Tuning a nanobody against an acyl carrier protein

The starting design is a nanobody that rests its CDR2 and CDR3 loops against an acyl carrier protein from Alphaproteobacteria. The structures here are computed rather than measured, so every effect on binding is a prediction.

Target: MLGKISEIIVDVLDLDDLSPESITRETTADDVEGWDSLQHVRILTSIERSFGFRFASDEIAELRDVGELVDRVATKIA

Starting nanobody: QVQLVESGGGLVQAGGSLKVSCAASGRLSSDYVVAWFRQAPGKEREFVSGILVETYLLYADSVKGRFTISRDNTKNTVSLQMDSLKPEDTAVYYCAAKPGRNPMSFRPESFDYWGQGTQVTVSS

Predicted starting complex, target first:
């Protein structure tokens, strides 16, 4: 799960020196240059499309890091 | 630096409507994350509504369908239109903002700028 979500993040951010392997469960948007609110929306919508579900507003608002994002996605598709 | 001032609070009967506004003394760029929080006596400050970007708005389940957040960049204001008010909506309402660097969290501790709050009281 982390691997697929990390690929989506890297693909959306489109940074030359960012690889999916550098993203961990503890990674926050603040840790990654270029991960602003616009790119965050693009990441969230790409995940929704890729996994076939939609986030609720409360789910989005409570996220702290990539690990919580991964766990939320796993819950939504279970 | 951004300073935020809320206004528009007051006393309203259940079922009524009220609009609270947040004026910024600095320019809020479109890449600022903006949110409304509220705090009732004896409770923790809770998320009400937020703007990630102008076209992506968030609402707590307890207010979805009743509250509408909006942003007017020409007036440098963020507003919360509150319809179908209930006594449980009684709280101090706070406006908060942060640069879009950390868009993942809408917990109070992630926000850099806060207003002093405006009281909304809904009577039965």
């Amino acid at each position: 799960m982390l691997g697929k979500i990390s690929e989506i993040i890297v693909d959306v951010l489109d940074l030359d020196d960012l690889s999916p392997e550098s993203i961990t469960r503890e990674t926050t948007a603040d840790d990654v240059e270029g991960w602003d609110s616009l790119q965050h929306v693009r990441i969230l919508t790409s995940i929704e499309r890729s996994f076939g579900f939609r986030f609720a507003s409360d789910e989005i608002a409570e996220l702290r890091d990539v690990g919580e994002l991964v766990d939320r996605v796993a819950t939504k598709i279970a | 630096q951004v300073q935020l001032v809320e206004s528009g609070g007051g006393l309203v009967q259940a079922g009524g409507s009220l609009k609270v506004s947040c004026a910024a003394s600095g320019r809020l760029s479109s890449d600022y994350v903006v949110a409304w929080f509220r705090q009732a006596p004896g409770k923790e400050r809770e998320f009400v509504s937020g703007i990630l970007v102008e076209t992506y708005l968030l609402y707590a389940d307890s207010v979805k369908g009743r509250f509408t957040i909006s942003r007017d960049n020409t007036k440098n204001t963020v507003s919360l239109q509150m319809d179908s008010l209930k006594p449980e909506d009684t709280a101090v309402y706070y406006c908060a903002a942060k640069p879009g660097r950390n868009p993942m969290s809408f917990r109070p501790e992630s926000f850099d700028y806060w207003g002093q709050g405006t009281q909304v009281t809904v009577s039965s």

Numbering runs sequentially along each chain, not by an antibody scheme. In CDR2, L52, V53, Y56 and L58 cover a helical target surface formed by S37, L38, V41, S57 and I60. In CDR3, P103 and M104 settle around target A29 and H40, while the backbones of G100 and F106 hydrogen-bond to those of target S37 and A61, respectively. Each mutant is made from the best design so far, the incumbent, and compared with it.

With V53L, predicted affinity is much lower. The original valine touches target S37, L38 and V41, whereas the mutant cannot be placed reliably on the target. Leucine is also hydrophobic but reaches farther, so it may crowd this helix.

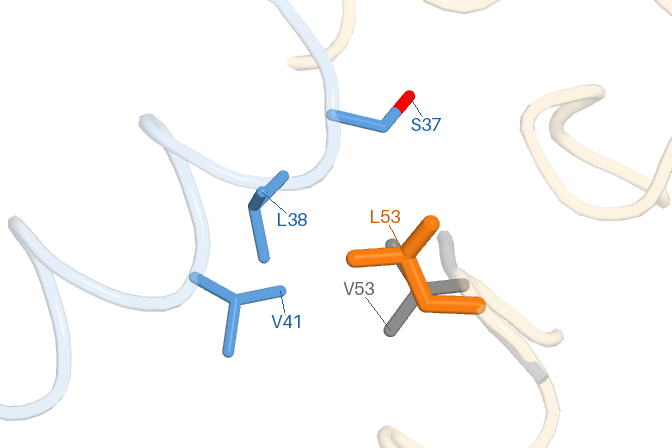
V53L beside target S37, L38 and V41, with the old side chain gray, the new one orange and target residues blue. Each close-up shows one of several predicted models, with close polar atoms joined by dashes; some don't hold up in repeat predictions, and the text doesn't count them.

The mutant combining N102Y and P103V is expected to be a weaker binder. In the incumbent, N102 lies against target D30, and P103 nestles among target A29, D36, S37 and H40. The mutant's position is uncertain. Losing proline's rigid ring could loosen the loop, or tyrosine could be too bulky, but the pair does not separate these possibilities.

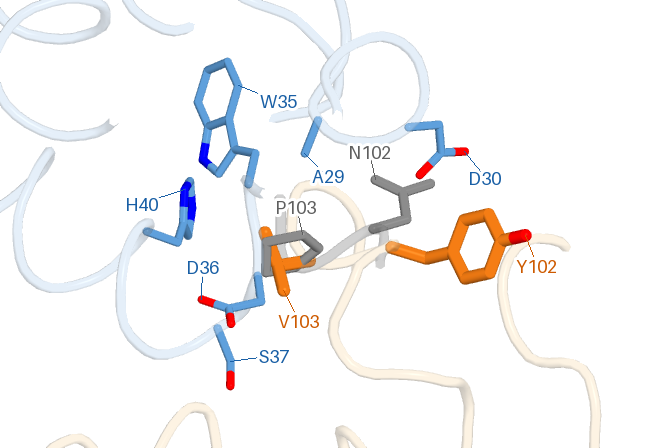
N102Y and P103V near target A29, D30, W35, D36, S37 and H40.

Together, Y56N and G100Y are predicted to be very harmful. Y56 covers target V41 and I60, nonpolar side chains that a small, polar asparagine would probably shield poorly. Tyrosine at 100 also adds a ring where the binder's backbone meets target S37. No dependable complex emerges to show which matters more.

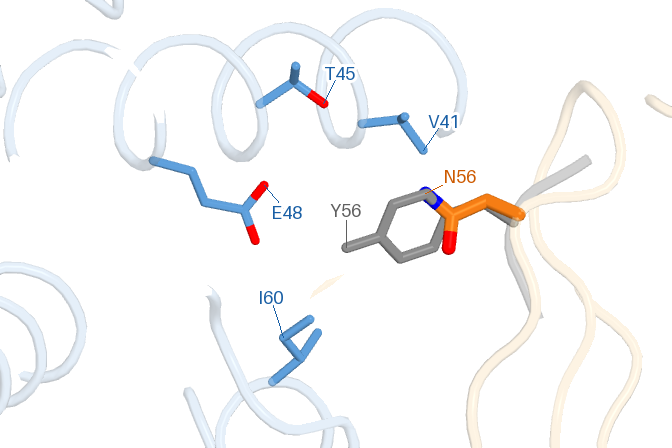
Y56N with target V41, T45, E48 and I60.

L58K alone makes predicted affinity much lower. Leucine rests on target S57 and I60, and with lysine the binding arrangement becomes unclear. A likely cause is the cost of pushing a charge against the nonpolar surface of target I60. The starting design remains the incumbent.

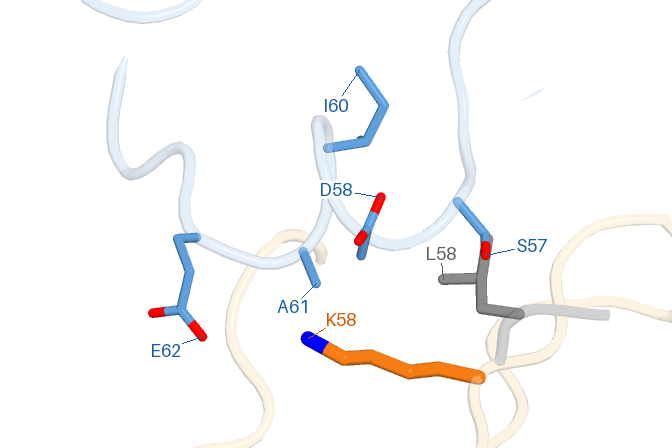
L58K near target S57, D58, I60, A61 and E62.

V53T with G100R is expected to give a stronger binder. Threonine, branched like valine and similar in size, stays against target S37 and V41 but leaves L38. R100 keeps the backbone hydrogen bond to target S37 and now lies along target D36, forming a salt bridge. Binder S105 also gains a backbone hydrogen bond to target L63 and contact with target R64. The new charge pair is an attractive explanation, although neither substitution is tested alone. Both carry forward into the new incumbent.

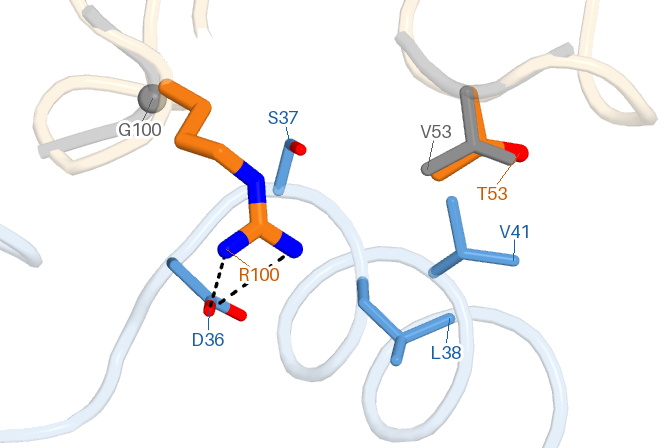
V53T and G100R with target D36, S37, L38 and V41.

F106W plus R107V is predicted to be harmless, with no clear gain either. Tryptophan preserves phenylalanine's contact and backbone hydrogen bond with target A61. Valine gives up arginine's hydrogen bond to the target E62 backbone and its salt bridge to target E68, but also removes a positive charge beside target R64. These effects may offset one another. The incumbent stays.

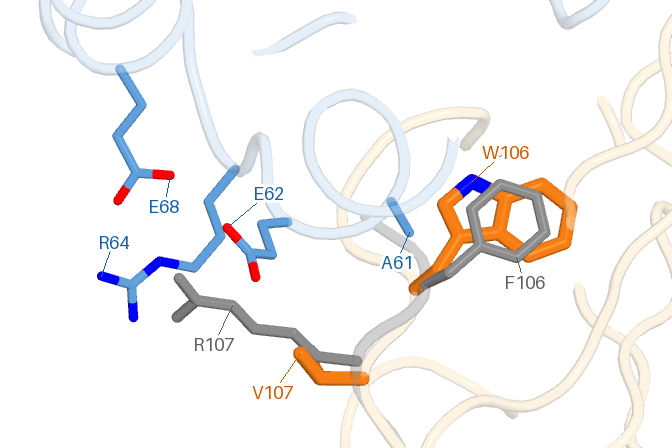
F106W and R107V beside target A61, E62, R64 and E68.

Predicted affinity is far lower for L52F combined with Y59E. L52 fits against target S37, H40 and V41, and Y59 makes a backbone hydrogen bond with target S57. The mutant has no trustworthy placement. Phenylalanine may overfill the leucine's space, while glutamate may be unwelcome near an already acidic target.

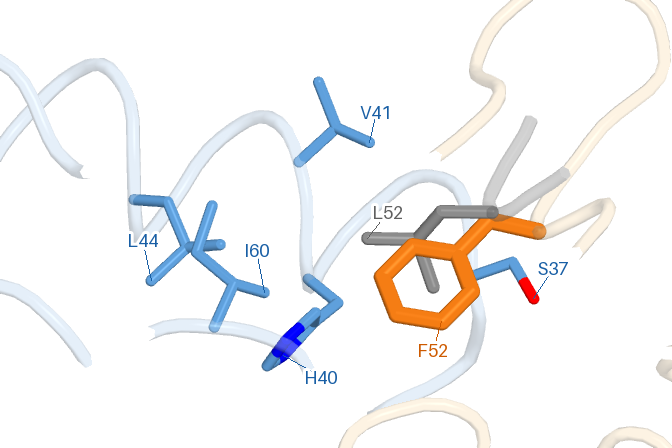
L52F among target S37, H40, V41, L44 and I60.

The L58Y and Y59N mutant is expected to be a much weaker binder. Both original residues engage target S57, and L58 also reaches target I60, but the mutant's contacts cannot be established. Tyrosine might fit poorly where leucine sits, or losing the ring at 59 might unsettle the strand.

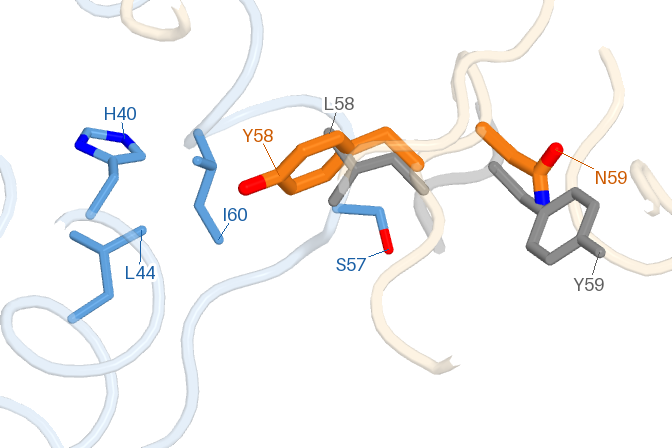
L58Y and Y59N with target H40, L44, S57 and I60.

Pairing the reversion R100G with M104F is predicted to be harmful. Glycine retains the backbone bond to target S37 but loses the salt bridge to target D36. F104 keeps methionine's contacts with target A29, W35, H40 and D65 and adds target T28, L63 and R64. Elsewhere, binder D61 loses its backbone hydrogen bond with target D58. Touching more residues does not guarantee improvement, and the result fits a useful role for R100 without proving it.

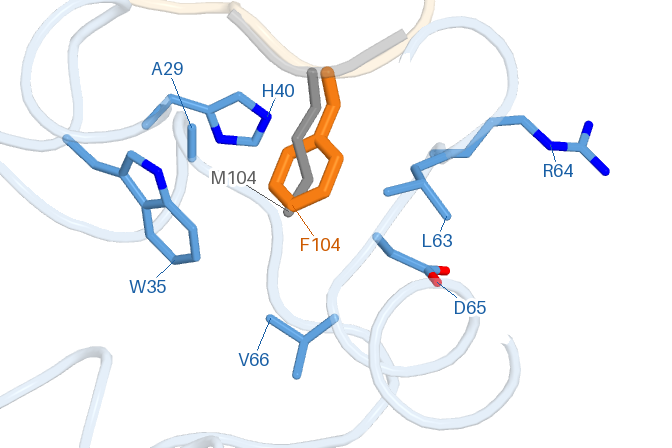
M104F among target A29, W35, H40, L63, R64 and D65.

Y56M and R107K together lower predicted affinity. Methionine still touches target V41 and I60, but lysine keeps none of arginine's target contacts, and the bond between binder D61 and target D58 disappears again. Since losing R107's contacts was tolerated alongside F106W, suspicion leans toward the flexible methionine being a poor replacement for a flat ring.

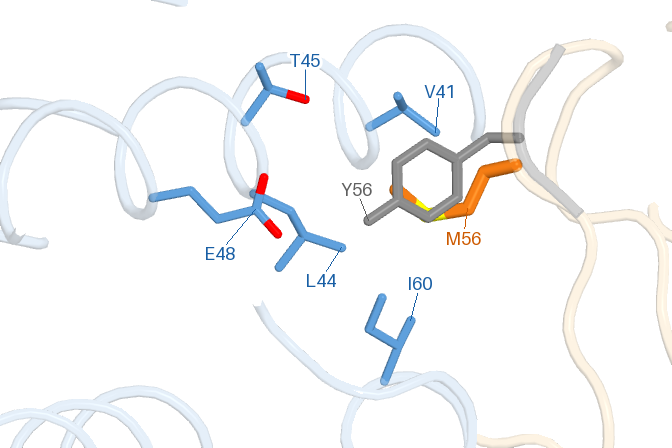
Y56M near target V41, L44, T45, E48 and I60.

A far weaker binder is expected from Y56W with R100L. Leucine cannot reproduce arginine's salt bridge to target D36, and tryptophan may be too large for tyrosine's place over target V41 and I60. The modeled complex is too uncertain to confirm either explanation.

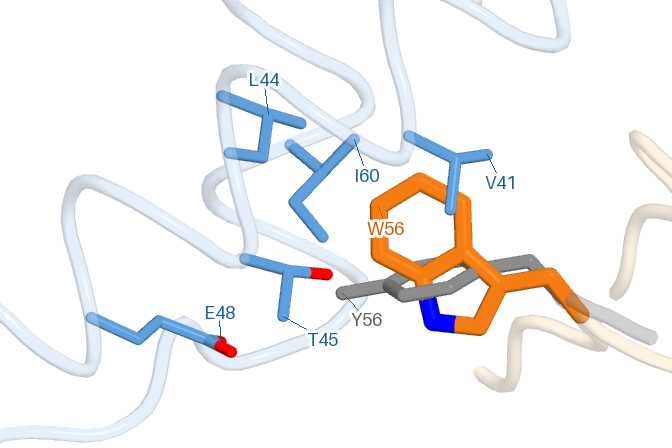
Y56W beside target V41, L44, T45, E48 and I60.

L52R is predicted to be very harmful. Leucine sits against target S37, H40 and V41, with a backbone hydrogen bond to that serine, while the mutant finds no convincing fit. This single substitution suggests that the site cannot accommodate a long, charged side chain, even though the target is negatively charged overall.

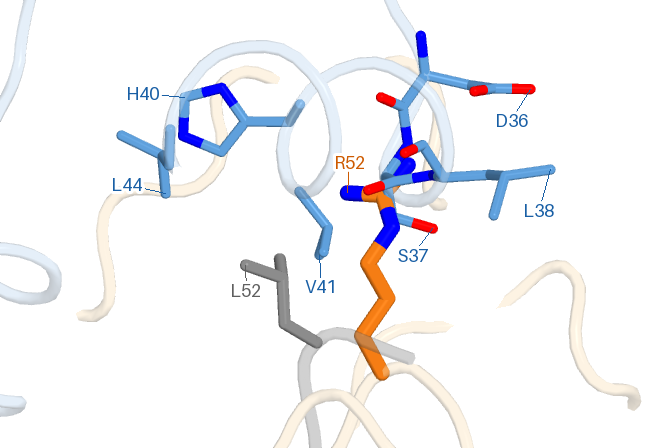
L52R, overlaid on the earlier design's pose, near target D36, S37, H40 and V41.

Predicted affinity is higher with Y56F and N102H. Phenylalanine keeps the contacts with target V41 and I60, suggesting that tyrosine's hydroxyl is dispensable there. Histidine stays against target D30 and adds a hydrogen bond that asparagine did not make. Meanwhile, binder L52 loses contact with target H40, and binder R100 no longer lies snugly along target D36, though their salt bridge survives. The less polar ring, the new hydrogen bond or both could explain the gain. This mutant becomes the incumbent.

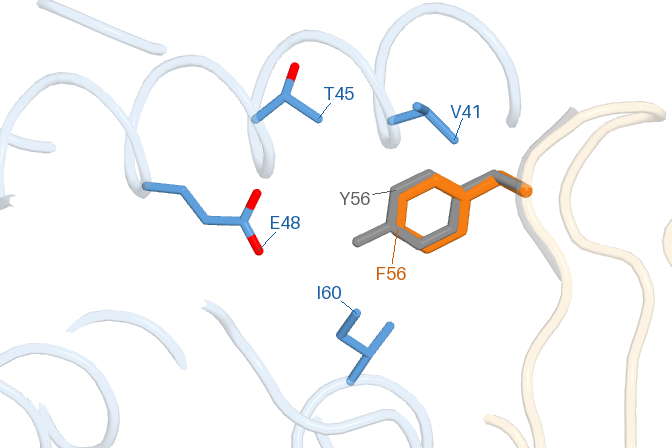
Y56F with target V41, T45, E48 and I60.

P103S is expected to make a much weaker binder. The incumbent's proline is surrounded by target A29, W35, D36, S37 and H40, and the serine mutant cannot be positioned with confidence. Serine probably sacrifices both nonpolar contact and loop rigidity while bringing a hydroxyl into a sheltered spot.

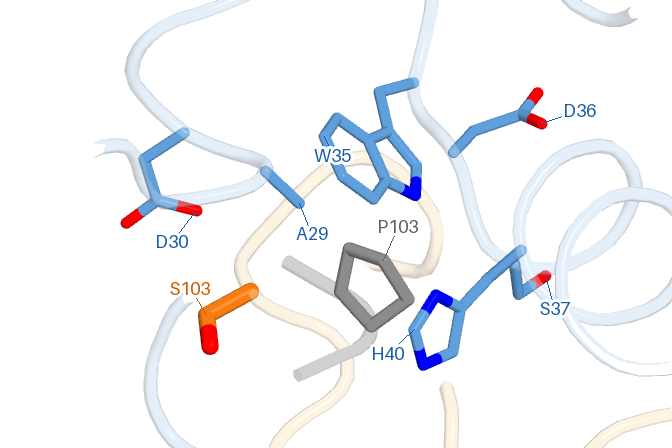
P103S, overlaid on the earlier design's pose, among target A29, W35, D36, S37 and H40.

With P103A, predicted affinity is lower. Alanine still reaches target D36, S37 and H40 but loses A29 and W35. Binder T53 also slips off target S37, while binder R100 regains close contact with target D36. The penalty is milder than serine's, which suggests that a small nonpolar group partly replaces proline and that polarity adds a further cost. Proline stays.

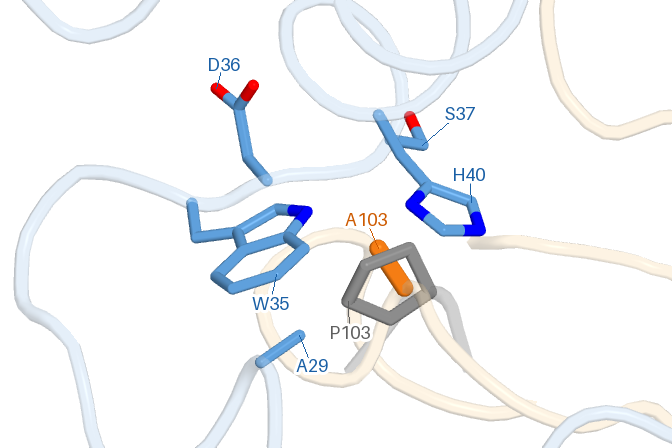
P103A beside target A29, W35, D36, S37 and H40.

V33I, in CDR1, is predicted to be helpful. Valine only grazes target S37, whereas isoleucine settles against it. The extra carbon appears to close a small gap while preserving the branched, nonpolar character of the side chain. The substitution is kept.

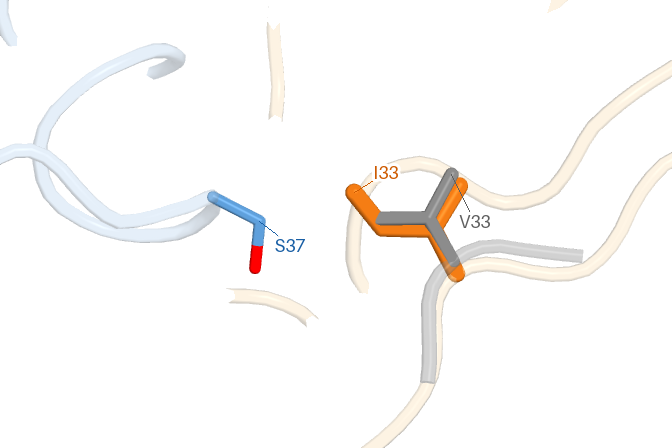
V33I next to target S37.

The best design overall carries V33I, V53T, Y56F, G100R and N102H. Its interface is modeled with confidence, and its predicted affinity is much higher than that of the starting design.

Final nanobody: QVQLVESGGGLVQAGGSLKVSCAASGRLSSDYIVAWFRQAPGKEREFVSGILTETFLLYADSVKGRFTISRDNTKNTVSLQMDSLKPEDTAVYYCAAKPRRHPMSFRPESFDYWGQGTQVTVSS

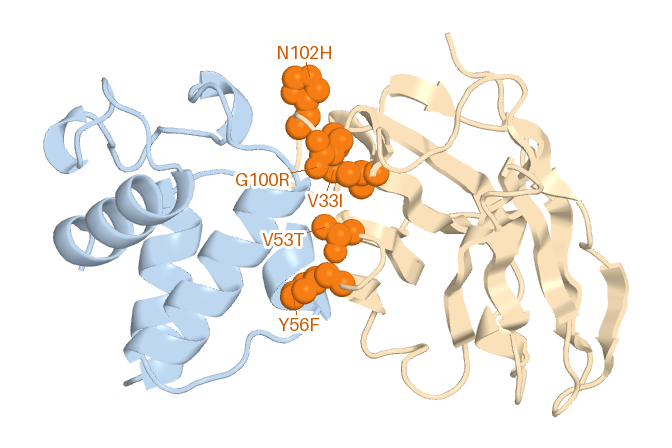
The whole final complex, with the target pale blue, the binder pale orange and side chains that differ from the start as orange spheres.

Against this target, the predictions favor closely fitted, uncharged side chains over the helical surface around target S37, V41 and I60. On the binder, that means isoleucine at 33, leucines at 52 and 58, a compact branched residue such as threonine at 53, and a single aromatic ring at 56. In CDR3, they favor proline at 103 against target A29, W35 and H40, with M104 retained beside it.

The favored design also gives target D36 a positive partner in R100 and target D30 a hydrogen-bond partner in H102, although each arrived with a second substitution. Backbone bonds from binder positions 100, 105 and 106 fasten CDR3 to target S37, L63 and A61, while the side chains at 106 and 107 appear more forgiving. The predictions argue most directly against positive charge at 52 or 58, the longer leucine at 53, and replacing proline at 103, especially with polar serine.